# Mutating a minibinder against a RelE/StbE family toxin

The site posed a problem of mixed chemistry: nonpolar side chains, which favor burial, lay beside arginines, histidines and loop backbone, which need polar partners when water is displaced. The target was a bacterial mRNA interferase toxin of the RelE/StbE family, from a type II toxin-antitoxin system.

Target sequence: MIIHVHRRFKKRYVKLSPFLREKIDRVIMLFEQTPFAPSLCNHALVGALKDKRAISVTSDIRIIYEMEGEHAVVLFLDVGRHGQVYK

Starting binder, 79 residues: SLTRKERHKQIFEFAKFVVDNYGDDVRAGEVSLEEALRALRKSAAEVASVMSPEDQRYLAKILKILVDDFLAQLALANQ

The two are predicted to dock like this:
């Protein structure tokens, strides 16, 4: 798995609390090992974001990403509260 | 290293999360019910791919209950 990180993800990540950044780091580690682990709540997005996917960090915080080749290449697009990351 | 009980709790939480998430998309008018159900089936199949057959049967049972409940609630809202 080759991981790229979008500028928007980096910008929002650095503004999150140290607690949330640590949780995000652990979620990304699990995602690298088992992207479809049930605890990640990995799911395809619909509507305007139909080619994107999300994984859950907390009940409210999500990571938006896209992939090619069944996770051969992954781009983390955004991170933040559910209502904020779909813009 | 997870027990059966811990795995089934995670599976239930996943199932509830995706049904609630796609259900909210339908209620908001962002997608049709048919499109939401296709996306739900796709996401469920992807997560099921890393499960044992026992855990897959549990996921299928919980998803049926939650989807049937959502469809019933949607039908009542449209009366």
């Amino acid at each position: 798995m080759i991981i790229h990180v979008h500028r928007r993800f980096k910008k929002r990540y650095v503004k999150l609390s140290p607690f949330l950044r640590e949780k995000i780091d652990r979620v990304i580690m699990l995602f690298e090992q088992t992207p479809f682990a049930p605890s990640l709540c990995n799911h395809a997005l619909v509507g305007a974001l139909k080619d994107k996917r999300a994984i859950s960090v907390t009940s409210d915080i999500r990571i938006i990403y896209e992939m090619e080749g069944e996770h051969a290449v992954v781009l983390f697009l955004d991170v933040g509260r559910h209502g904020q990351v779909y813009k | 290293s997870l027990t059966r009980k811990e795995r089934h709790k995670q599976i239930f939480e996943f199932a509830k999360f995706v049904v609630d998430n796609y259900g909210d998309d339908v209620r908001a008018g962002e997608v049709s019910l048919e499109e939401a159900l296709r996306a739900l089936r796709k996401s469920a199949a992807e997560v099921a791919s890393v499960m044992s057959p026992e855990d897959q049967r549990y996921l299928a049972k919980i998803l049926k209950i939650l989807v049937d409940d959502f469809l019933a609630q949607l039908a009542l809202a449209n009366q």

All structures and outcomes here came from a structural model, so they are plausible predictions that have not been checked by experiment. Each variant was made from, and compared with, the working design, the best binder up to that point. Mutations always refer to the binder.

## 1. F17L and V47I

This pair was predicted to bind far more weakly. In helix 1, binder Phe17 had rested against target Cys41, His43 and Arg62, whereas leucine reached only Cys41, and binder Val18 now met His43. In helix 2, Ile47 kept valine's contacts with target Phe36 and Pro38. The loss could not be assigned to either mutation.

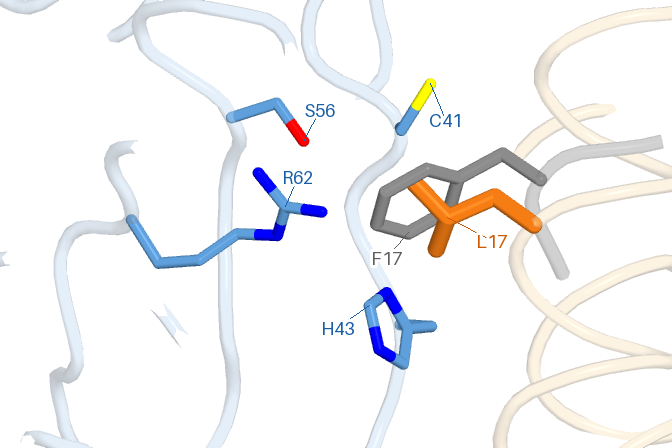
F17L near target Cys41, His43, Ser56 and Arg62, with the old side chain gray, the new one orange and target residues blue. These views use one predicted model apiece and draw its polar contacts as dashes; only those that persist from model to model count as bonds in the text.

## 2. Y22D and K42M

Predicted binding was much weaker with Y22D and K42M, and the model could not place the binder reliably. In helix 1, Tyr22 had covered target His43 and Val46 and hydrogen-bonded to the Ala44 backbone, a role aspartate was probably too short to fill. Removing the positive charge of binder Lys42, near target Arg53, did not rescue the pair.

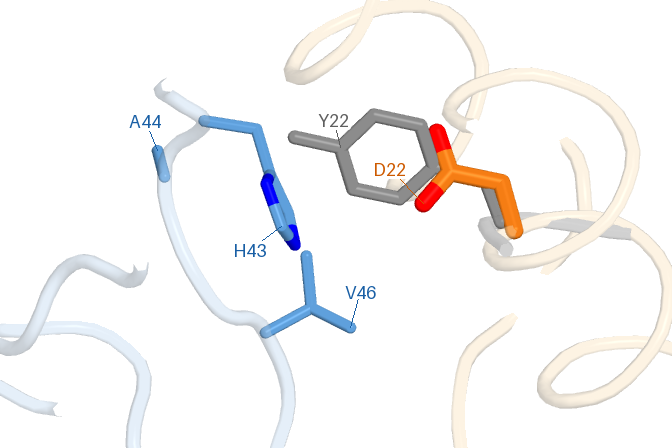
Y22D, laid onto the earlier design's pose, with target His43, Ala44 and Val46.

## 3. S43Q

S43Q alone scored far below the working design and left the binding pose uncertain. Binder Ser43, in helix 2, had sat against target His43 and hydrogen-bonded to the Ala44 backbone. Such a close approach to the loop probably left no room for glutamine.

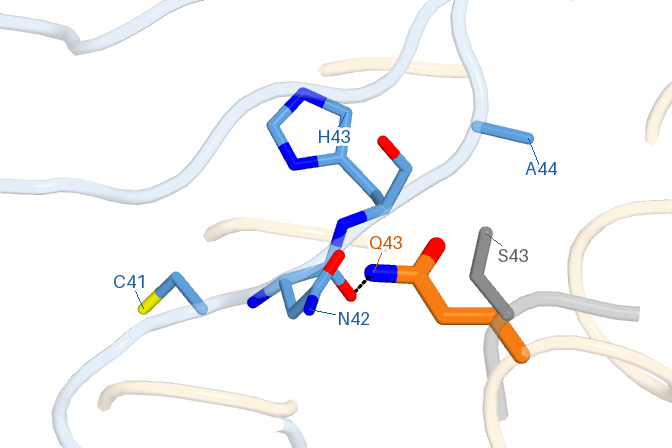
S43Q beside target Cys41, Asn42, His43 and Ala44.

## 4. E35Y and K42Y

Together, these helix 2 mutations were predicted to diminish binding sharply. Binder Glu35 had lacked a steady partner, and its replacement reached target Val46. Tyr42 only grazed target Arg53 and removed a like-charge pairing. Both changes looked harmless, so the contacts did not explain the result.

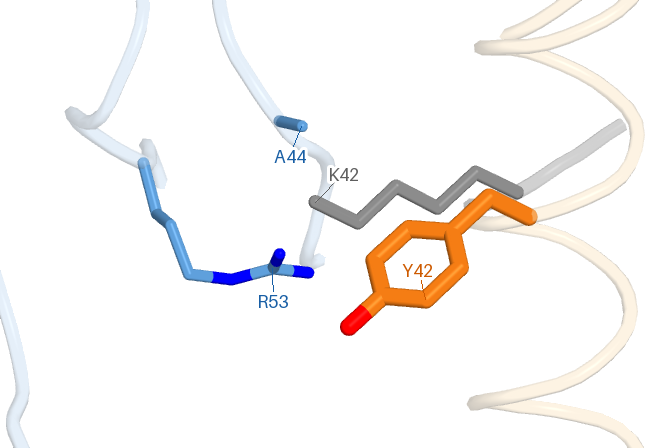
K42Y with target Ala44 and Arg53.

## 5. N21D

N21D was predicted to bind more tightly and became the working design. In helix 1, Asn21 had hydrogen-bonded to target Arg62. Aspartate formed a salt bridge there, hydrogen-bonded to target His43, His82 and Tyr86, and lay against Tyr86. A carboxylate apparently suited this cluster of donors better than a neutral amide. Binder Phe17 also gained contact with target Ser56, and binder Val18 with His43.

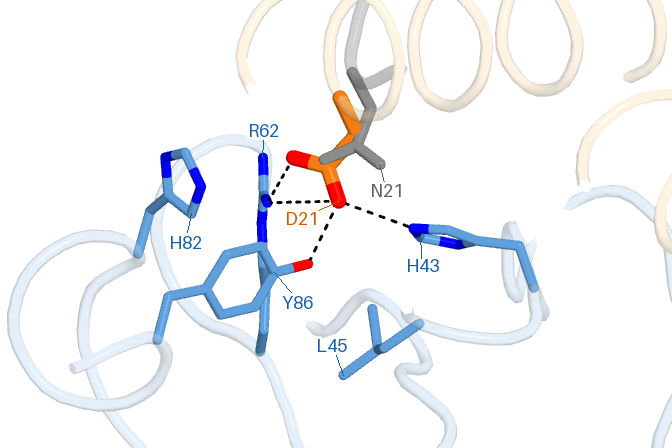
N21D among target His43, Leu45, Arg62, His82 and Tyr86.

## 6. E30R

Predicted binding was essentially unchanged by E30R, which was not kept. Glu30, in a binder loop, had skimmed target Gly47 and Ala48, and arginine skimmed only Gly47. Such marginal contact probably explained why reversing the charge mattered so little.

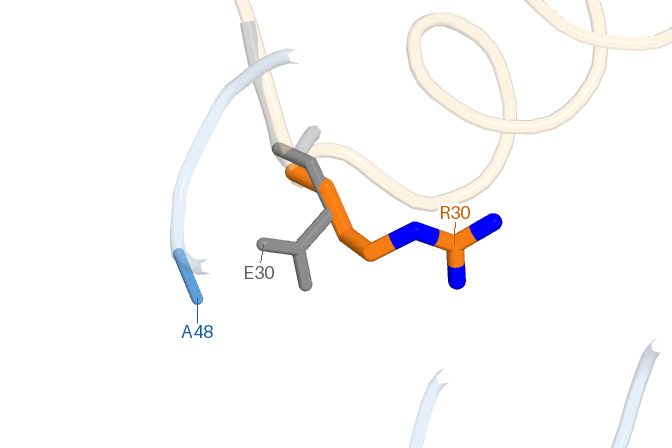
E30R near target Ala48.

## 7. E13D

E13D scored about level with the working design and was set aside. Both acids at this helix 1 position only brushed target Cys41, so shortening the side chain had little to disturb.

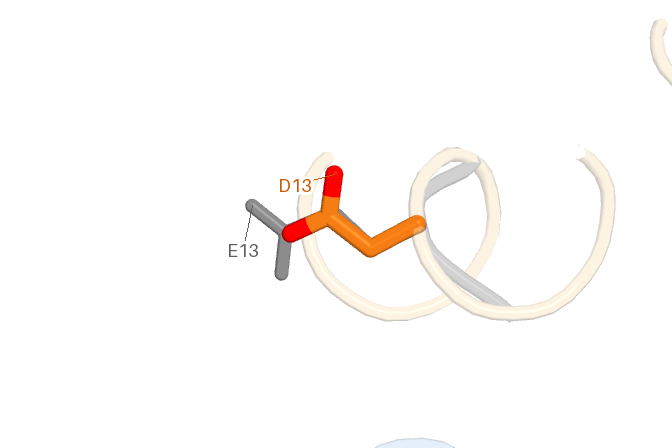
E13D, with no target residue close enough to be drawn.

## 8. A39P and E46D

This helix 2 pair was predicted to bind much more weakly. Binder Pro39 pressed on target Val46, which alanine had hardly reached. Asp46 retained glutamate's contact with target Phe36 and salt bridge to Arg53. The contacts showed no loss, but proline lacks a backbone NH and may have strained the helix.

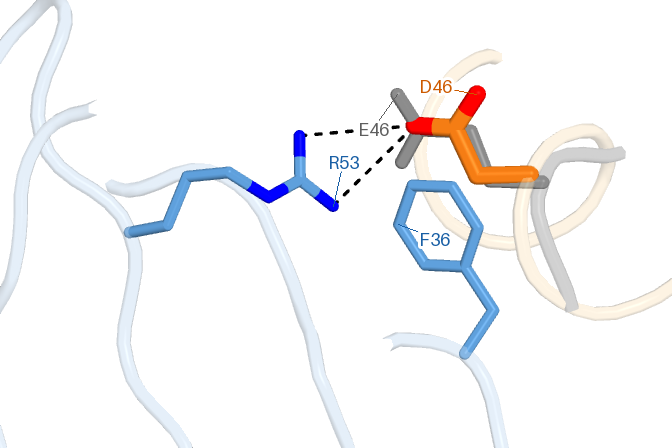
E46D with target Phe36 and Arg53.

## 9. F14W

Predicted binding was weaker with F14W. Like phenylalanine, tryptophan in helix 1 lay against target Cys41, and it added contact with Pro38 and a hydrogen bond to the Asn42 backbone. However, binder Met51 lost target Pro38, and binder Asp21 lost its hydrogen bond to target Tyr86. The larger ring may have unsettled the surrounding fit.

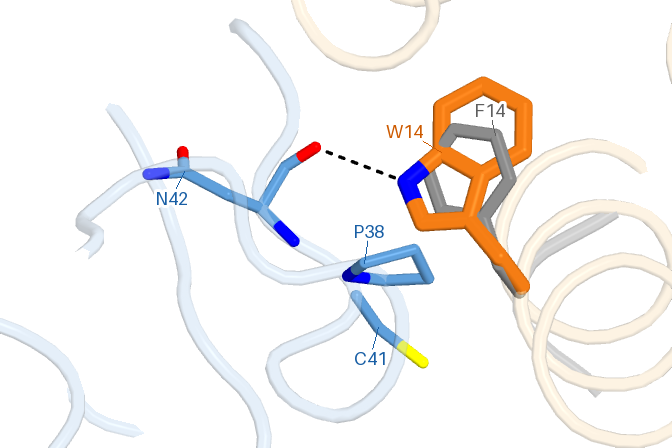
F14W beside target Pro38, Cys41 and Asn42.

## 10. Q10N

Q10N made no appreciable difference to predicted binding and was not retained. The shorter amide in helix 1 rested on target Ser39 as glutamine had, suggesting that this contact did not depend on the extra length.

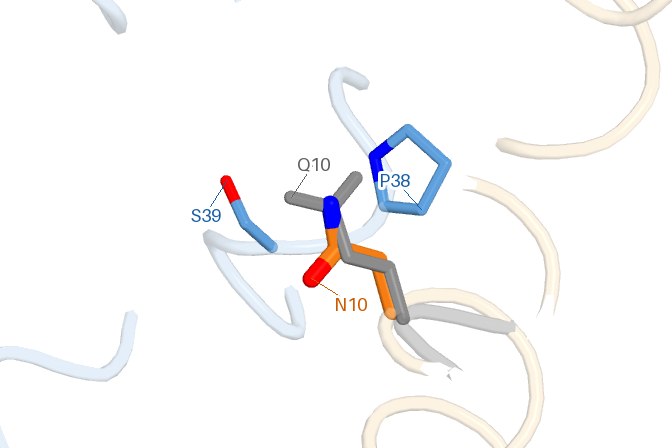
Q10N near target Pro38 and Ser39.

## 11. Q10H and V47T

Combining Q10H with V47T was predicted to boost binding, and both were carried forward. Binder His10 stayed on target Ser39. Thr47, similar to valine in shape but more polar, kept target Pro38 and lost Phe36. Binder Asp21 also lost its hydrogen bond to target Tyr86. These contacts did not account for the gain, and neither mutation was tested alone.

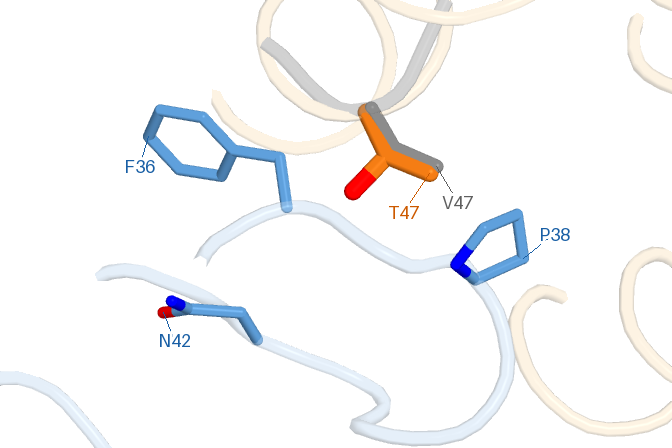
V47T with target Phe36, Pro38 and Asn42.

## 12. D21H and Y22Q

This variant scored far below the working design. Binder His21 touched target His43 but lacked aspartate's hydrogen bonds to His43 and His82 and its salt bridge to Arg62. Gln22 kept none of tyrosine's contacts. Binder Phe17 and Val18 lost contacts too, although Val50 reached target Thr34. Stripping the polar bonds from these neighboring positions probably loosened helix 1.

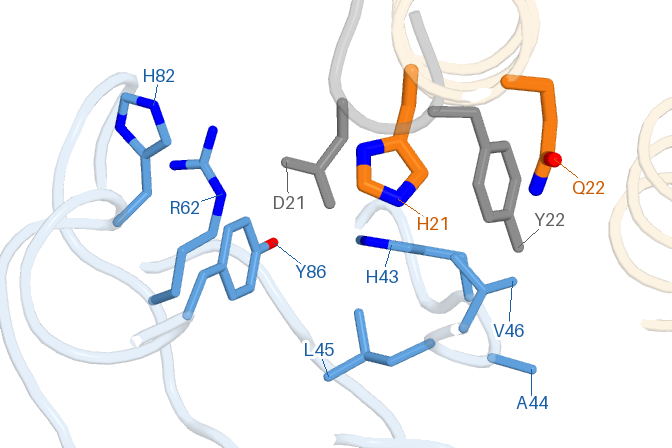
D21H and Y22Q with target His43, Ala44, Leu45, Val46, Arg62, His82 and Tyr86.

## 13. Y22N and E30T

Predicted binding was far weaker with Y22N and E30T. Binder Asn22 kept target Val46 but lost His43 and the Ala44 backbone bond, while Thr30 had no steady partner. New contacts from binder His10 to target Pro38 and binder Asp21 to target Tyr86 did not compensate. Since position 30 had tolerated arginine, losing the tyrosine was the likelier cause.

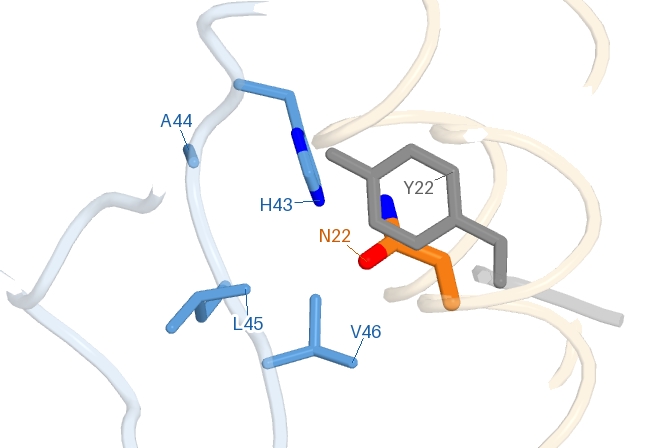
Y22N beside target His43, Ala44, Leu45 and Val46.

## 14. S43T

S43T was predicted to diminish binding. Binder Thr43 still touched target His43, but the hydrogen bond to the Ala44 backbone disappeared. The added methyl may have pushed the hydroxyl out of position, consistent with the tight space suggested by S43Q.

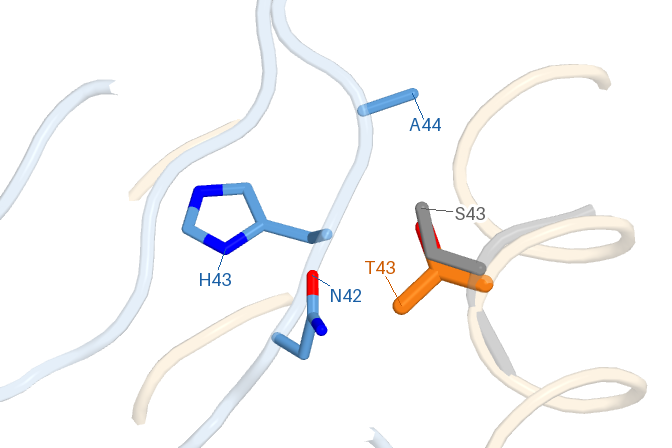
S43T with target Asn42, His43 and Ala44.

## 15. F17V

F17V scored above the working design and replaced it. Binder Phe17 had spanned target Cys41, His43, Ser56, Ser59 and Arg62, while valine touched only Cys41. Binder Asp21 lost its Arg62 salt bridge but regained packing and a hydrogen bond with target Tyr86, and binder His10 reached target Pro38.

The smaller side chain may have let helix 1 settle differently. Leucine had also kept only Cys41, with the opposite outcome, but alongside V47I and in an earlier background, so smaller size was no general rule.

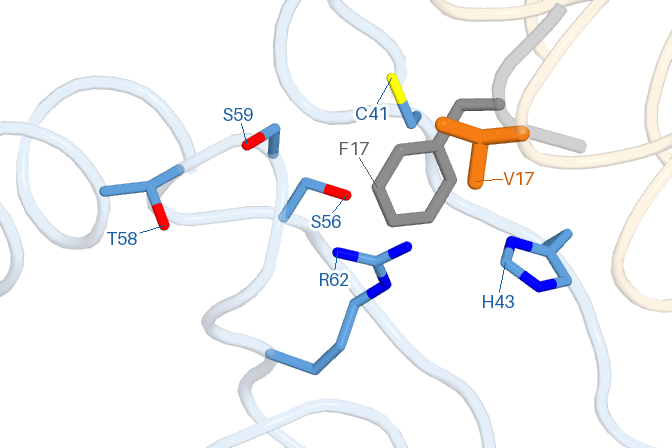
F17V with target Cys41, His43, Ser56, Thr58, Ser59 and Arg62.

## 16. V17H

With V17H, the binder was predicted to bind more weakly. Histidine kept target Cys41 and added a hydrogen bond to Arg62. Meanwhile, binder His10 lost target Pro38, and binder Asp21 no longer packed against target His43 or Tyr86. Restoring a ring apparently undid part of the fit that valine had allowed.

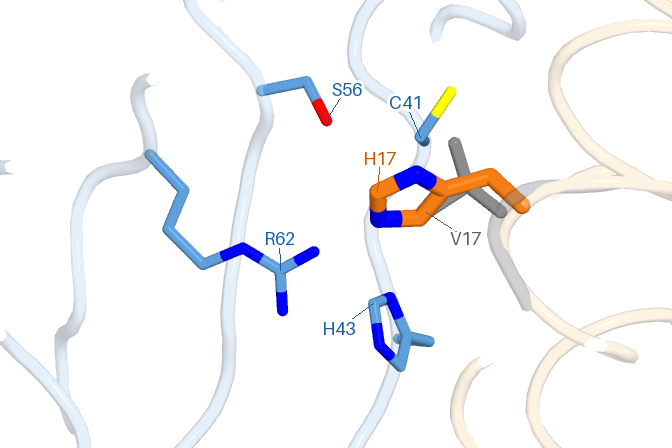
V17H near target Cys41, His43, Ser56 and Arg62.

## 17. F14H and D25E

These helix 1 mutations were predicted to diminish binding greatly. Binder His14 still met target Cys41, and Glu25 still met target Val46. Elsewhere, binder Ser43 lost its bond to the target Ala44 backbone, and binder Lys42 came near the like charge of target Arg53. Either mutation could have shifted the pose.

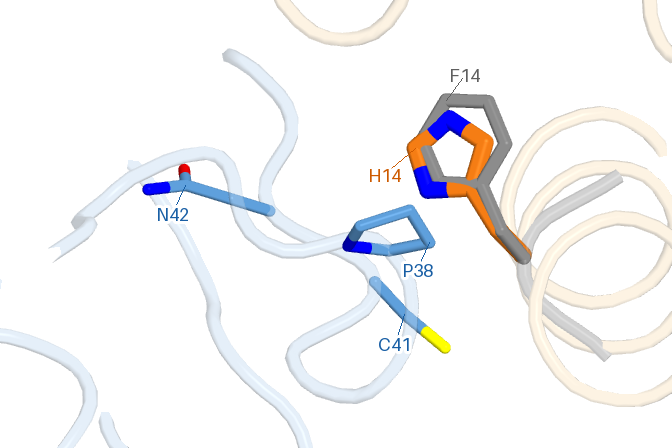
F14H beside target Pro38, Cys41 and Asn42.

## The final design and the target's preferences

The best design was variant 15, carrying Q10H, F17V, N21D and V47T. It was predicted to bind far more tightly than the starting binder, with a confidently modelled interface.

Final binder: SLTRKERHKHIFEFAKVVVDDYGDDVRAGEVSLEEALRALRKSAAETASVMSPEDQRYLAKILKILVDDFLAQLALANQ

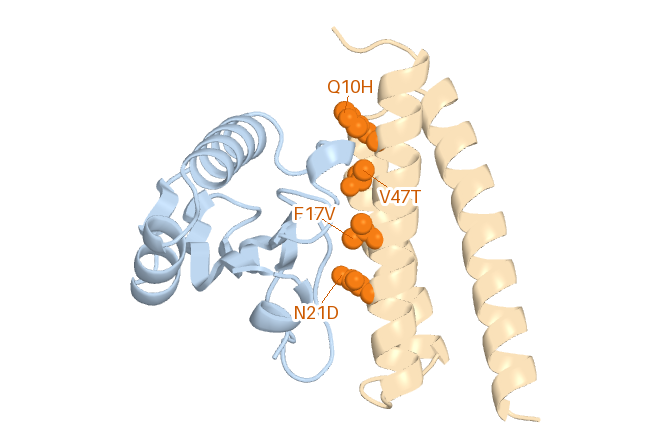
The final complex, with the target pale blue, the binder pale orange and side chains that differ from the start as orange spheres.

The predictions favored precisely placed polar groups around target His43. These were binder Asp21, hydrogen-bonding to His43, His82 and Tyr86, and binder Tyr22 and Ser43, both bonding to the target Ala44 backbone. Position 43 preferred the small serine. Tyr22 also covered target Val46, and every variant replacing it fared far worse, though always with a second mutation.

Against target Cys41, the model favored binder Phe14 and a compact Val17. Binder His10, Ile11, Thr47 and Met51 surrounded target Pro38, while binder Glu46 and Val50 lay on target Phe36, with Glu46 also forming a salt bridge to Arg53. Peripheral binder positions 13 and 30 tolerated the single mutations tried.

The predictions argued against enlarging binder residues 14 or 43, restoring a ring at 17, shortening Tyr22 and, less certainly, placing proline within helix 2. A new contact was a poor trade when it disturbed the surrounding fit.